# Editing a minibinder against an HTH LytTR-type domain

How can a small helical protein grip a surface that mixes greasy side chains with charges of both signs? Our target, an HTH LytTR-type domain-containing protein from Betaproteobacteria, poses this problem on a site built mostly from strands and loops. Covering its hydrophobic groups can favor binding, but polar groups that lose their water need new partners.

Target sequence: MESAIGWEAAHRGPESTSKRRRLALKSGSRTFLVDVEQVDWVEAAGNYLVFHAGRERYTVRLTMREMEPRLAAANIVRIHKSTFVNLDRVKSIEPIHAGDHLVTLQDGTELVMSRTYRPRVNAALFLDDSPR

Starting binder, a 90-residue minibinder: MPTVEEMWRFVRENPRKFYALSIQLADDEPESELSRLIERLQDAKGDLYAARENGDPAAEVEEKERAYRRAYRRLADEQGRRLLSRLRAQ

Here is the predicted structure of the unmutated complex.
């Protein structure tokens, strides 16, 4: 059975911005085709990743390492050893301690961005990596 | 200075904020009991969510729900103990 695989929906040709990219997320015996742009954030939970997409959750047997390159292509970046976030869903980022930051999503979800991942996140947001 | 009951109220009313704070503290102390409790909670969460999505028998889901709640309680207890210890040391 395929792991979560990014695949592209067929384009209609007029605009690439209308293209949708879907992940095949196998949860138990079912495979869900999830629009990657609908994913808000992903967390590691034991042997699983939990994909949060609005009110839906998809729990799949995959690792952070396996998914990182695929999610990065969709502006979903690693912010912690156990967390990816869709940067389009971020409301605010604020410092909390020693270079770690609190990332608040539009829906009020609060996540930790560890200092290890800050330069990568800053590069994705085109932000300076300054101490503040 | 918060009492134990005030801390439990904060945890109940702010579960995601409490979890995020616990993650940050555990990152600074990877060999700590806090770090171990977070790993246990993450394991229990994954098992529970998978069981729900797989349509496992209700009794098995209920057992995993209890395991998840127990792991959450242990984490909250340890974080509360650490906060109270820091406040008393001041």
């Amino acid at each position: 059975m395929e792991s979560a695989i990014g695949w592209e929906a067929a384009h209609r040709g007029p605009e690439s911005t209308s293209k949708r990219r879907r992940l095949a997320l196998k949860s138990g015996s079912r495979t869900f085709l999830v629009d990657v742009e609908q994913v808000d954030w992903v967390e590691a939970a034991g042997n699983y990743l939990v994909f949060h997409a609005g009110r839906e959750r998809y729990t799949v047997r995959l690792t952070m390492r396996e998914m990182e390159p695929r999610l990065a292509a969709a502006n979903i970046v690693r912010i912690h050893k156990s967390t990816f976030v869709n940067l389009d869903r971020v409301k605010s980022i604020e410092p909390i301690h020693a270079g770690d930051h609190l990332v608040t999503l539009q829906d009020g979800t609060e996540l930790v961005m560890s200092r290890t991942y800050r330069p990568r996140v800053n590069a994705a947001l085109f932000l300076d990596d300054s101490p503040r | 200075m918060p009492t134990v009951e005030e801390m439990w109220r904060f945890v109940r009313e702010n579960p995601r904020k409490f979890y995020a704070l616990s993650i940050q503290l555990a990152d600074d102390e990877p060999e700590s009991e806090l770090s171990r409790l977070i790993e246990r909670l993450q394991d229990a969460k994954g098992d529970l969510y998978a069981a729900r999505e797989n349509g496992d028998p209700a009794a098995e889901v209920e057992e995993k729900e209890r395991a998840y709640r127990r792991a959450y309680r242990r984490l909250a207890d340890e974080q509360g103990r650490r906060l109270l210890s820091r406040l008393r040391a001041q």

All structures and binding effects here are computed predictions, not measurements.

The binder meets the site with two helices. Helix 2 lies against target H80, I96, E110 and V112, while helix 3 crosses target A45, Y48, V50, R57 and T59. Edits always refer to the binder. Each mutant is made from the running best, initially the starting design, and compared with it.

## R16M, D27S and D43Q

In helix 2, binder R16 hydrogen-bonds to target T109, and binder D27 to target H80. Binder D43, in helix 3, grazes target G46. The predicted verdict on these edits is essentially unchanged binding, so the running best stays.

Both hydrogen bonds disappear, as does a backbone bond between binder Q42 and target G46. The new Q43 packs against that glycine, which may offset the losses.

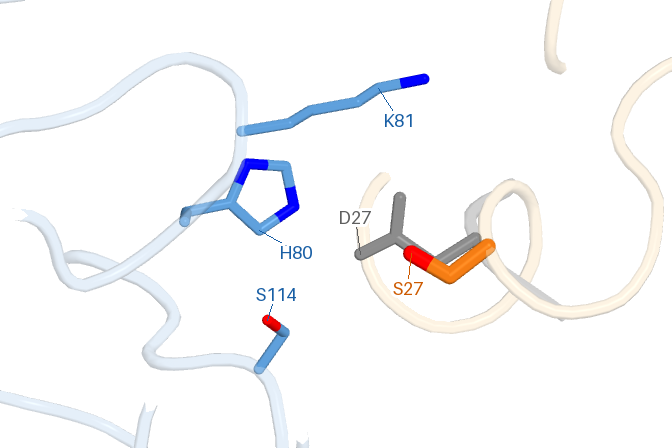
D27S beside target H80, K81 and S114, with the old side chain gray, the new one orange and target residues blue. Dashes in these pictures mark polar contacts in a single prediction; only those that persist from model to model count as bonds in the text.

## K45P

Binder K45, in helix 3, rests against target E43 and A45 and forms a salt bridge with the glutamate. The prediction flags a possible large affinity loss, and the edit is dropped.

No reliable binding pose emerges. Proline removes the positive charge and lacks the backbone NH that a helix needs, so it probably damages both the contact and its support.

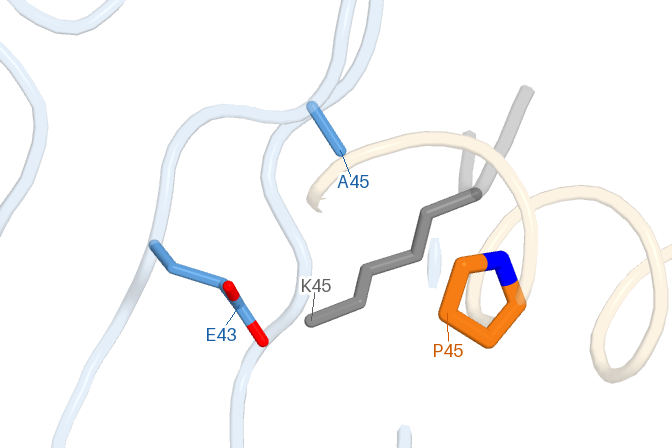
K45P laid onto the earlier design's pose, near target E43 and A45.

## R16K and A20Q

Binder R16 bonds to target T109, while A20, a turn along helix 2, brushes target L102, E110 and V112. Under these edits, the interface is predicted to become neither stronger nor weaker, and they are set aside.

Binder K16 finds no lasting partner, but Q20 packs against target L111 and V112 and hydrogen-bonds to the latter's backbone. One contact may simply be traded for another.

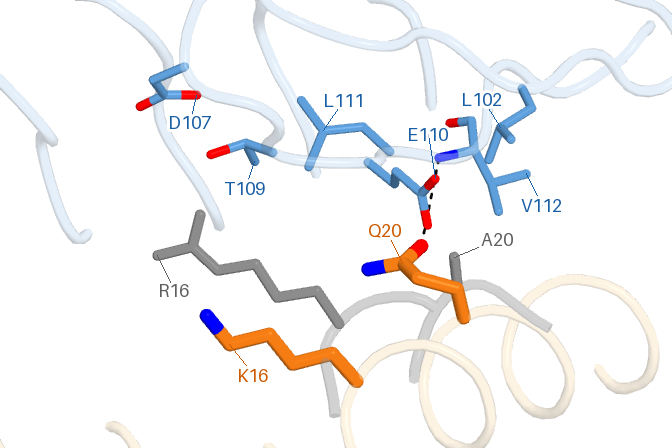
A20Q and R16K with target L102, D107, T109, E110, L111 and V112.

## R16Y and D27S

These edits replace the binder's hydrogen-bond partners for target T109 and H80. Predicted affinity turns out lower, and neither is kept.

Binder Y16 only skims target E110, and S27 only skims target H80. The first mutant gives up the same bonds without a clear penalty, so either its Q43 compensates or methionine suits position 16 better than tyrosine.

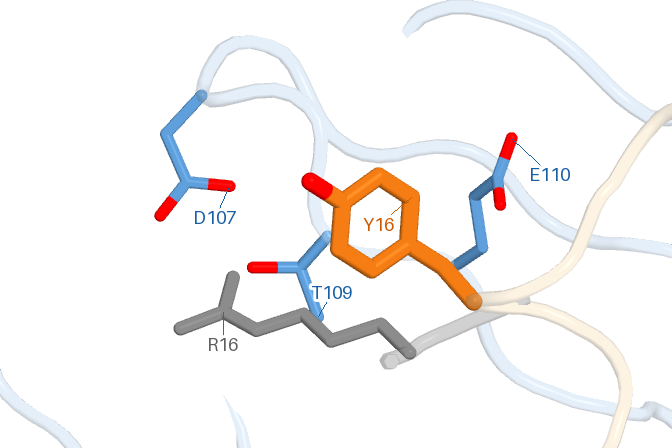
R16Y near target D107, T109 and E110.

## D47E

Binder D47, in helix 3, makes glancing contact with target Y48. The predicted verdict on D47E is improved binding, and this mutant becomes the running best.

Binder E47 touches the tyrosine just as lightly, so contacts do not explain the gain. Glutamate generally favors helices more than aspartate does, which might steady helix 3.

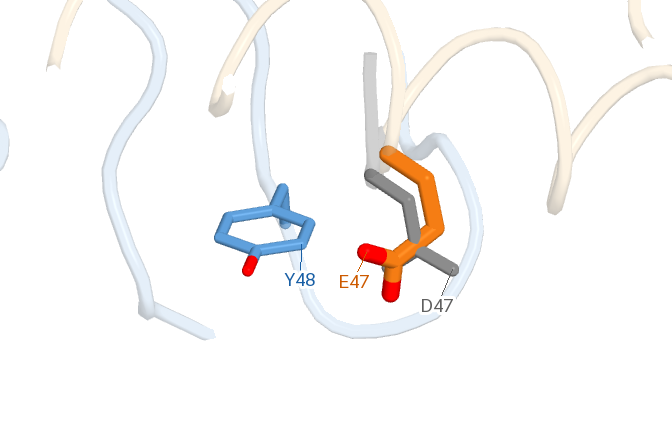
D47E beside target Y48.

## I23V

Binder I23, in helix 2, packs against target H80 and V112. The prediction flags I23V as possibly neutral for affinity, and the running best stands.

Valine is one carbon smaller yet reaches the same partners, suggesting that the extra carbon adds little here.

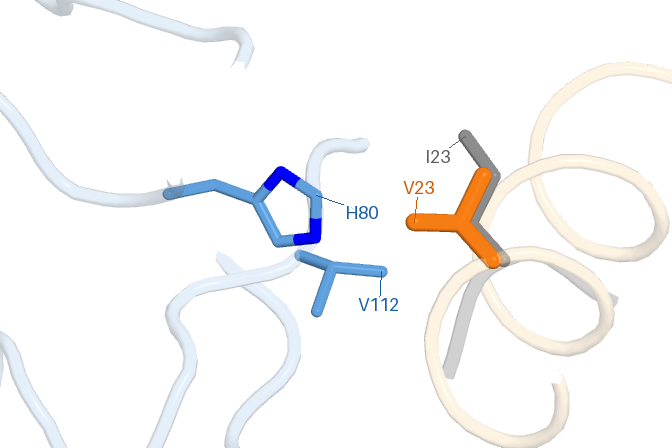
I23V against target H80 and V112.

## Q42F

Binder Q42, in helix 3, now lightly touches target A44, A45, G46 and S82. Under Q42F, the modelled interface becomes weaker, and glutamine stays.

Binder F42 packs on target A45 and makes a backbone hydrogen bond with target G46, while binder Q24 loses its packing on target V112. A bulky ring may suit this small, partly polar patch poorly.

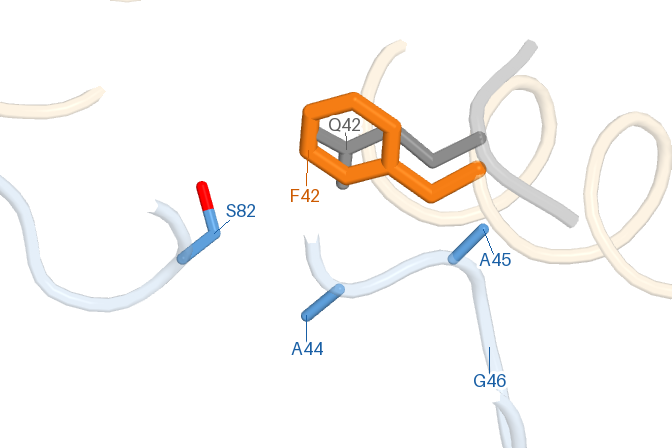
Q42F with target A44, A45, G46 and S82.

## D43A and R52E

Binder D43 grazes target G46, and binder R52, farther along helix 3, sits near the like charge of target R57. Computed affinity turns out higher, and both edits enter the running best.

Binder E52 forms a salt bridge with target R57, as does the neighboring binder E53, although helix 2 sheds some packing. Turning repulsion into attraction is the likely reason for the gain. Binder A43 makes little contact, but its share cannot be separated.

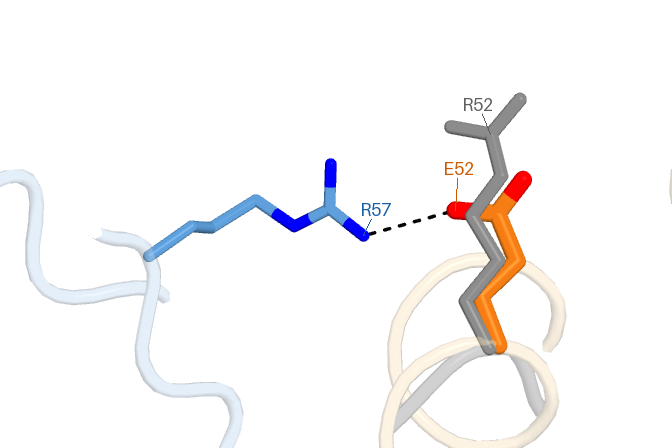
R52E beside target R57.

## E39Q and A50T

In helix 3, binder E39 has no stable target contact, whereas A50 packs against target Y48. The predicted verdict is reduced binding, and both edits are discarded.

Binder Q39 remains out of contact and T50 still meets the tyrosine, so there is no obvious explanation. Threonine's branched, polar side chain may fit less comfortably, though E39Q could also contribute.

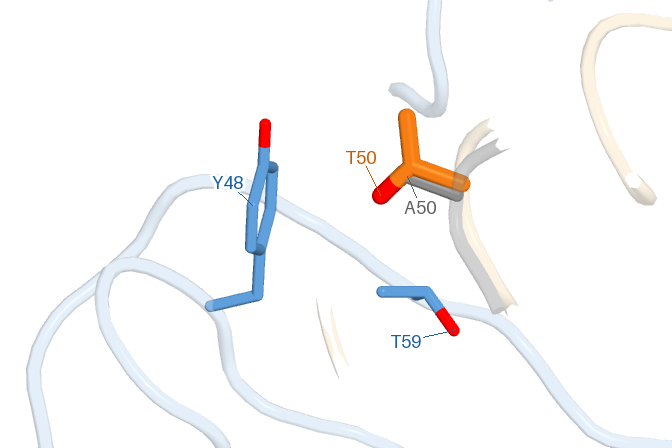
A50T with target Y48 and T59.

## Q42F and E52R

In the running best, binder Q42 packs on target A45, and binder E52 pairs with target R57. The prediction flags a possible affinity loss, and the mutant is not kept.

Binder F42 only skirts target residues 43 to 46. Arginine at binder position 52 restores the repulsion, and binder E53 also loses its salt bridge. Since Q42F alone is unfavorable in an earlier design, the charge reversal cannot take all the blame.

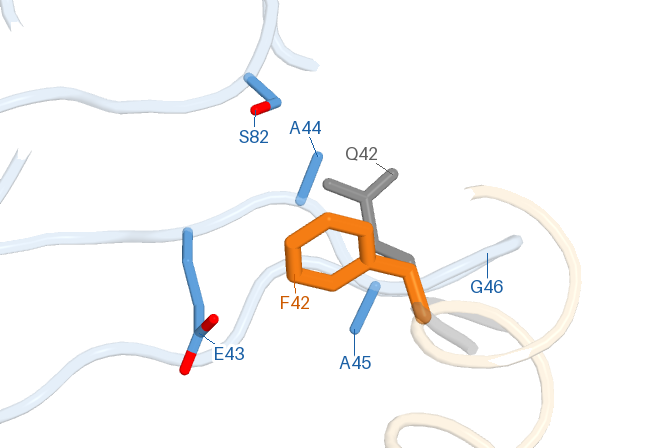
Q42F near target E43, A44, A45, G46 and S82.

## G46V, Y49V and E52R

Binder G46 lies close to target A45, Y48 and T59. Binder Y49 packs across target V50, R57 and T59, and binder E52 pairs with that arginine. Under these helix 3 edits, the interface is predicted to become much weaker, so none carries forward.

The model cannot place the binder with confidence. Crowding at the former glycine, loss of the aromatic ring and charge repulsion could each contribute.

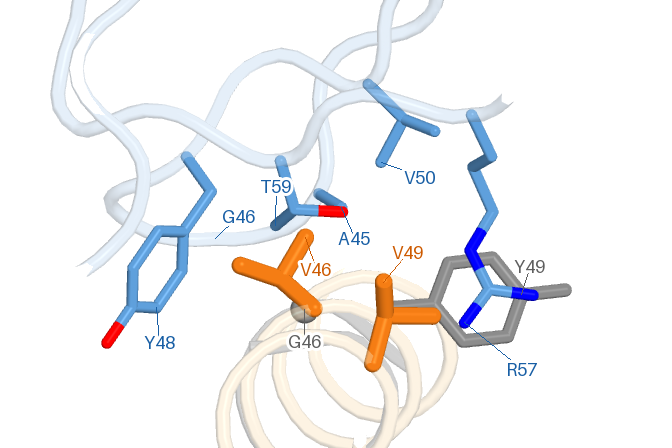
Y49V and G46V laid onto the earlier design's pose, with target A45, G46, Y48, V50, R57 and T59.

## Q42R and Y72F

Binder Q42 rests on target A45, while Y72, in helix 4, has no lasting target contact. Predicted affinity turns out higher, making this the running best.

Binder R42 keeps the contact with target A45, and F72 stays off the interface. Helix 2 gains packing: binder K17 on target E110, L21 on target I96, and Q24 on target V112. The binder may seat better as a whole, through either edit or both.

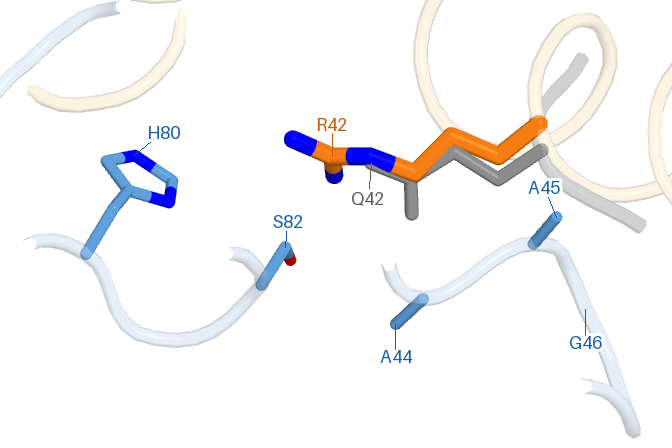
Q42R with target A44, A45, G46, H80 and S82.

## I23V and I38V

Binder I23 contacts target H80 and V112, while I38, in helix 3, makes no consistent contact. The predicted verdict is reduced binding, and both isoleucines stay.

Binder V23 now misses target V112. Binder L21 leaves target I96, and binder Q24 loses a hydrogen bond to target D100 while gaining packing on target H97. Since I23V alone appears neutral, I38V or the combination may shift helix 2.

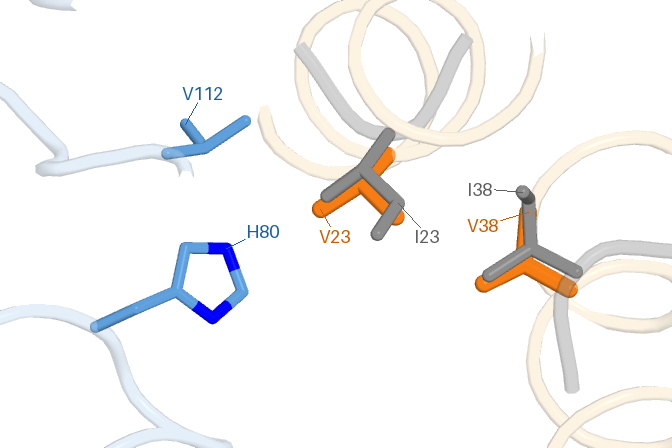
I23V and I38V, with target H80 and V112.

## E47Q

Binder E47 sits at the fringe of target Y48. The prediction flags E47Q as possibly making no difference to affinity, and glutamate is retained.

Binder Q47 makes the same faint contact. Negative charge seems unnecessary here, consistent with the idea that length or helix preference distinguishes both residues from aspartate.

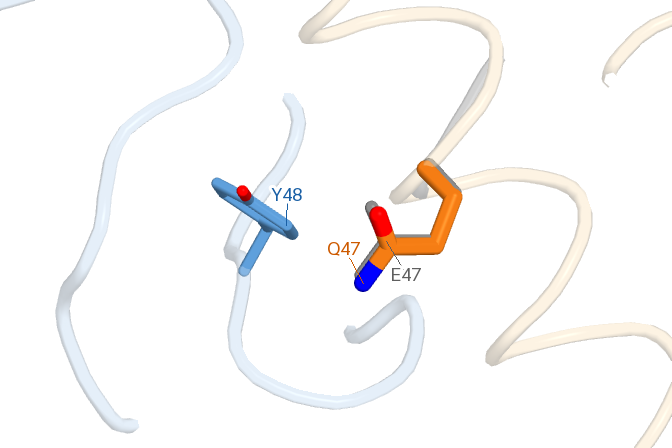
E47Q beside target Y48.

## A50L and E52H

Binder A50 packs on target Y48, and binder E52 bridges to target R57. Under these edits, the modelled interface becomes much weaker, and the running best stands.

Binder L50 reaches target T59 as well as Y48, but H52 finds no stable partner, and helix 2 loses packing on target E110 and V112. The missing salt bridge may combine with a leucine too large for its place.

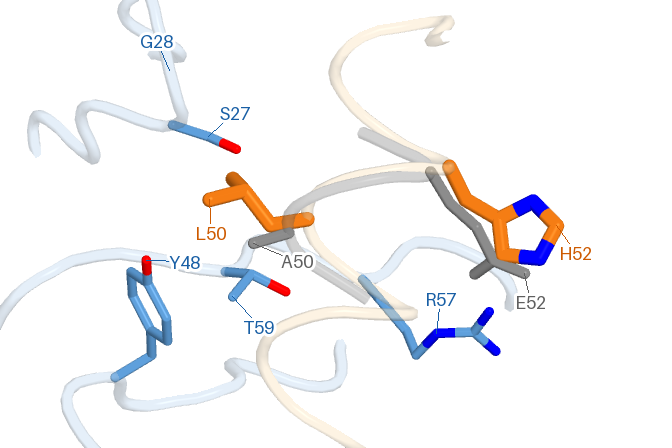
A50L and E52H with target S27, G28, Y48, R57 and T59.

## Y49E and E53D

Binder Y49 covers target V50, R57 and T59. Binder E53 hydrogen-bonds to target S27 and T59, packs on target Y58 and pairs with target R57. Computed affinity turns out far lower, and both edits are dropped.

No convincing pose is found. Glutamate probably cannot replace the ring's packing, and the shorter aspartate may fall short of its polar partners.

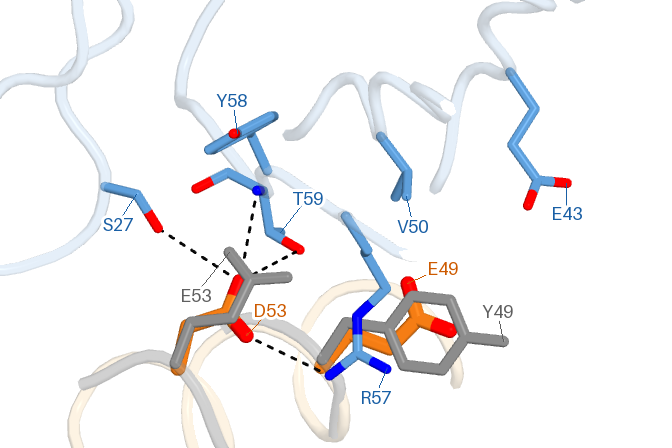
E53D and Y49E with target S27, E43, V50, R57, Y58 and T59.

## Y49D and E52R

Binder Y49 lies across target V50, R57 and T59, beside the salt bridge from binder E52. The predicted verdict is greatly reduced binding, and the mutant is set aside.

Again the pose is uncertain. Every replacement of binder Y49 fares this way, whereas E52R paired with Q42F keeps a pose. This suggests the tyrosine is an anchor, although it is never edited alone.

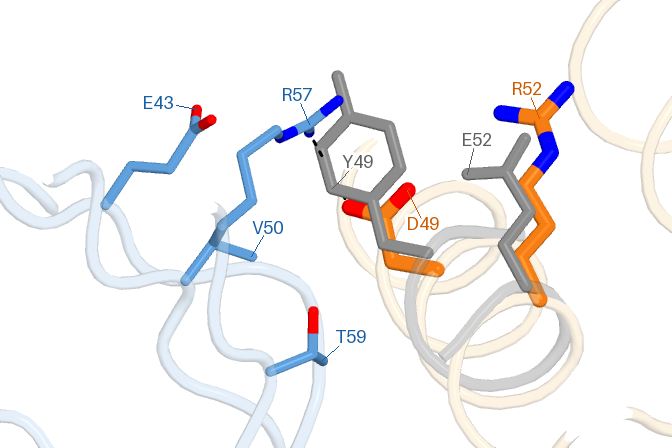
Y49D and E52R with target E43, V50, R57 and T59.

## D28T

Binder D28, in helix 2, forms a salt bridge with target R115 but also sits near the negative target D100. The prediction flags possibly unchanged affinity, so aspartate stays.

Binder T28 makes no persistent contact. Removing an attraction and a repulsion together may roughly cancel out.

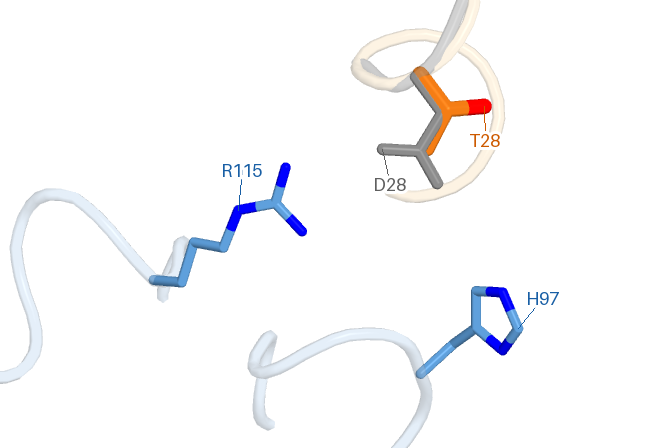
D28T near target H97 and R115.

## M7F, I23V and E60V

Binder I23 packs on target H80 and V112, while M7 in helix 1 and E60 in helix 4 have no regular target contacts. Under these edits, the interface is predicted to become stronger, and all three join the running best.

Binder V23 keeps both partners, and F7 and V60 remain off the interface, so contacts leave the gain unexplained. With I23V apparently neutral alone, an indirect effect through the binder's fold is plausible.

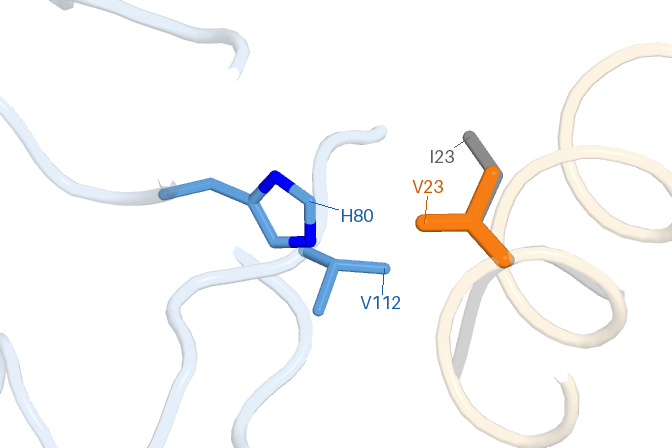
I23V with target H80 and V112.

## The resulting design

The overall best carries M7F, I23V, Q42R, D43A, D47E, R52E, E60V and Y72F. It is predicted to bind far better than the starting design, with a confidently modelled interface.

Its sequence: MPTVEEFWRFVRENPRKFYALSVQLADDEPESELSRLIERLRAAKGELYAAEENGDPAAVVEEKERAYRRAFRRLADEQGRRLLSRLRAQ

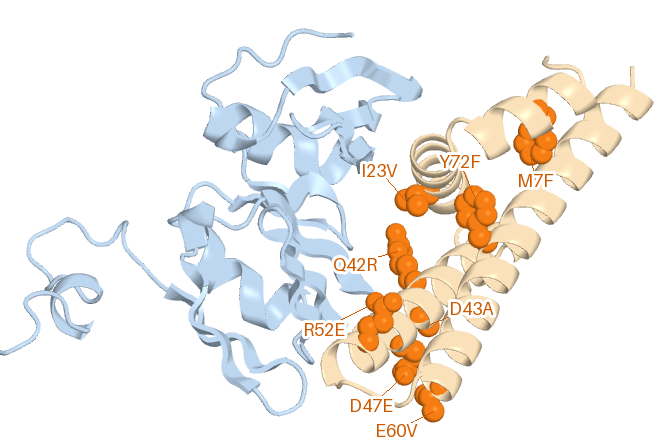
The whole final complex, with the target pale blue, the binder pale orange and side chains that differ from the start as orange spheres.

## What this target wants

On helix 3, the predictions favor tyrosine at binder position 49 over target V50, R57 and T59, with glutamates at 52 and 53 pairing with target R57. They also favor lysine at 45 facing target E43, a small alanine at 50 against target Y48, and glutamate or glutamine at 47. Arginine fits at 42, where it hydrogen-bonds to target S82 in the final model.

On helix 2, the predictions accept isoleucine or valine at binder position 23 against target H80 and V112. Binder L21 covers target I96, while binder K17, Q24 and D27 supply polar partners for target E110, D100 and H80, respectively. The charge at binder position 28 appears dispensable.

The predictions argue against proline at binder position 45 and phenylalanine at 42. With less certainty, because these edits come in combinations, they also disfavor arginine or histidine at 52, larger side chains at 46 or 50, a shorter acid at 53, and giving up the ring at 49.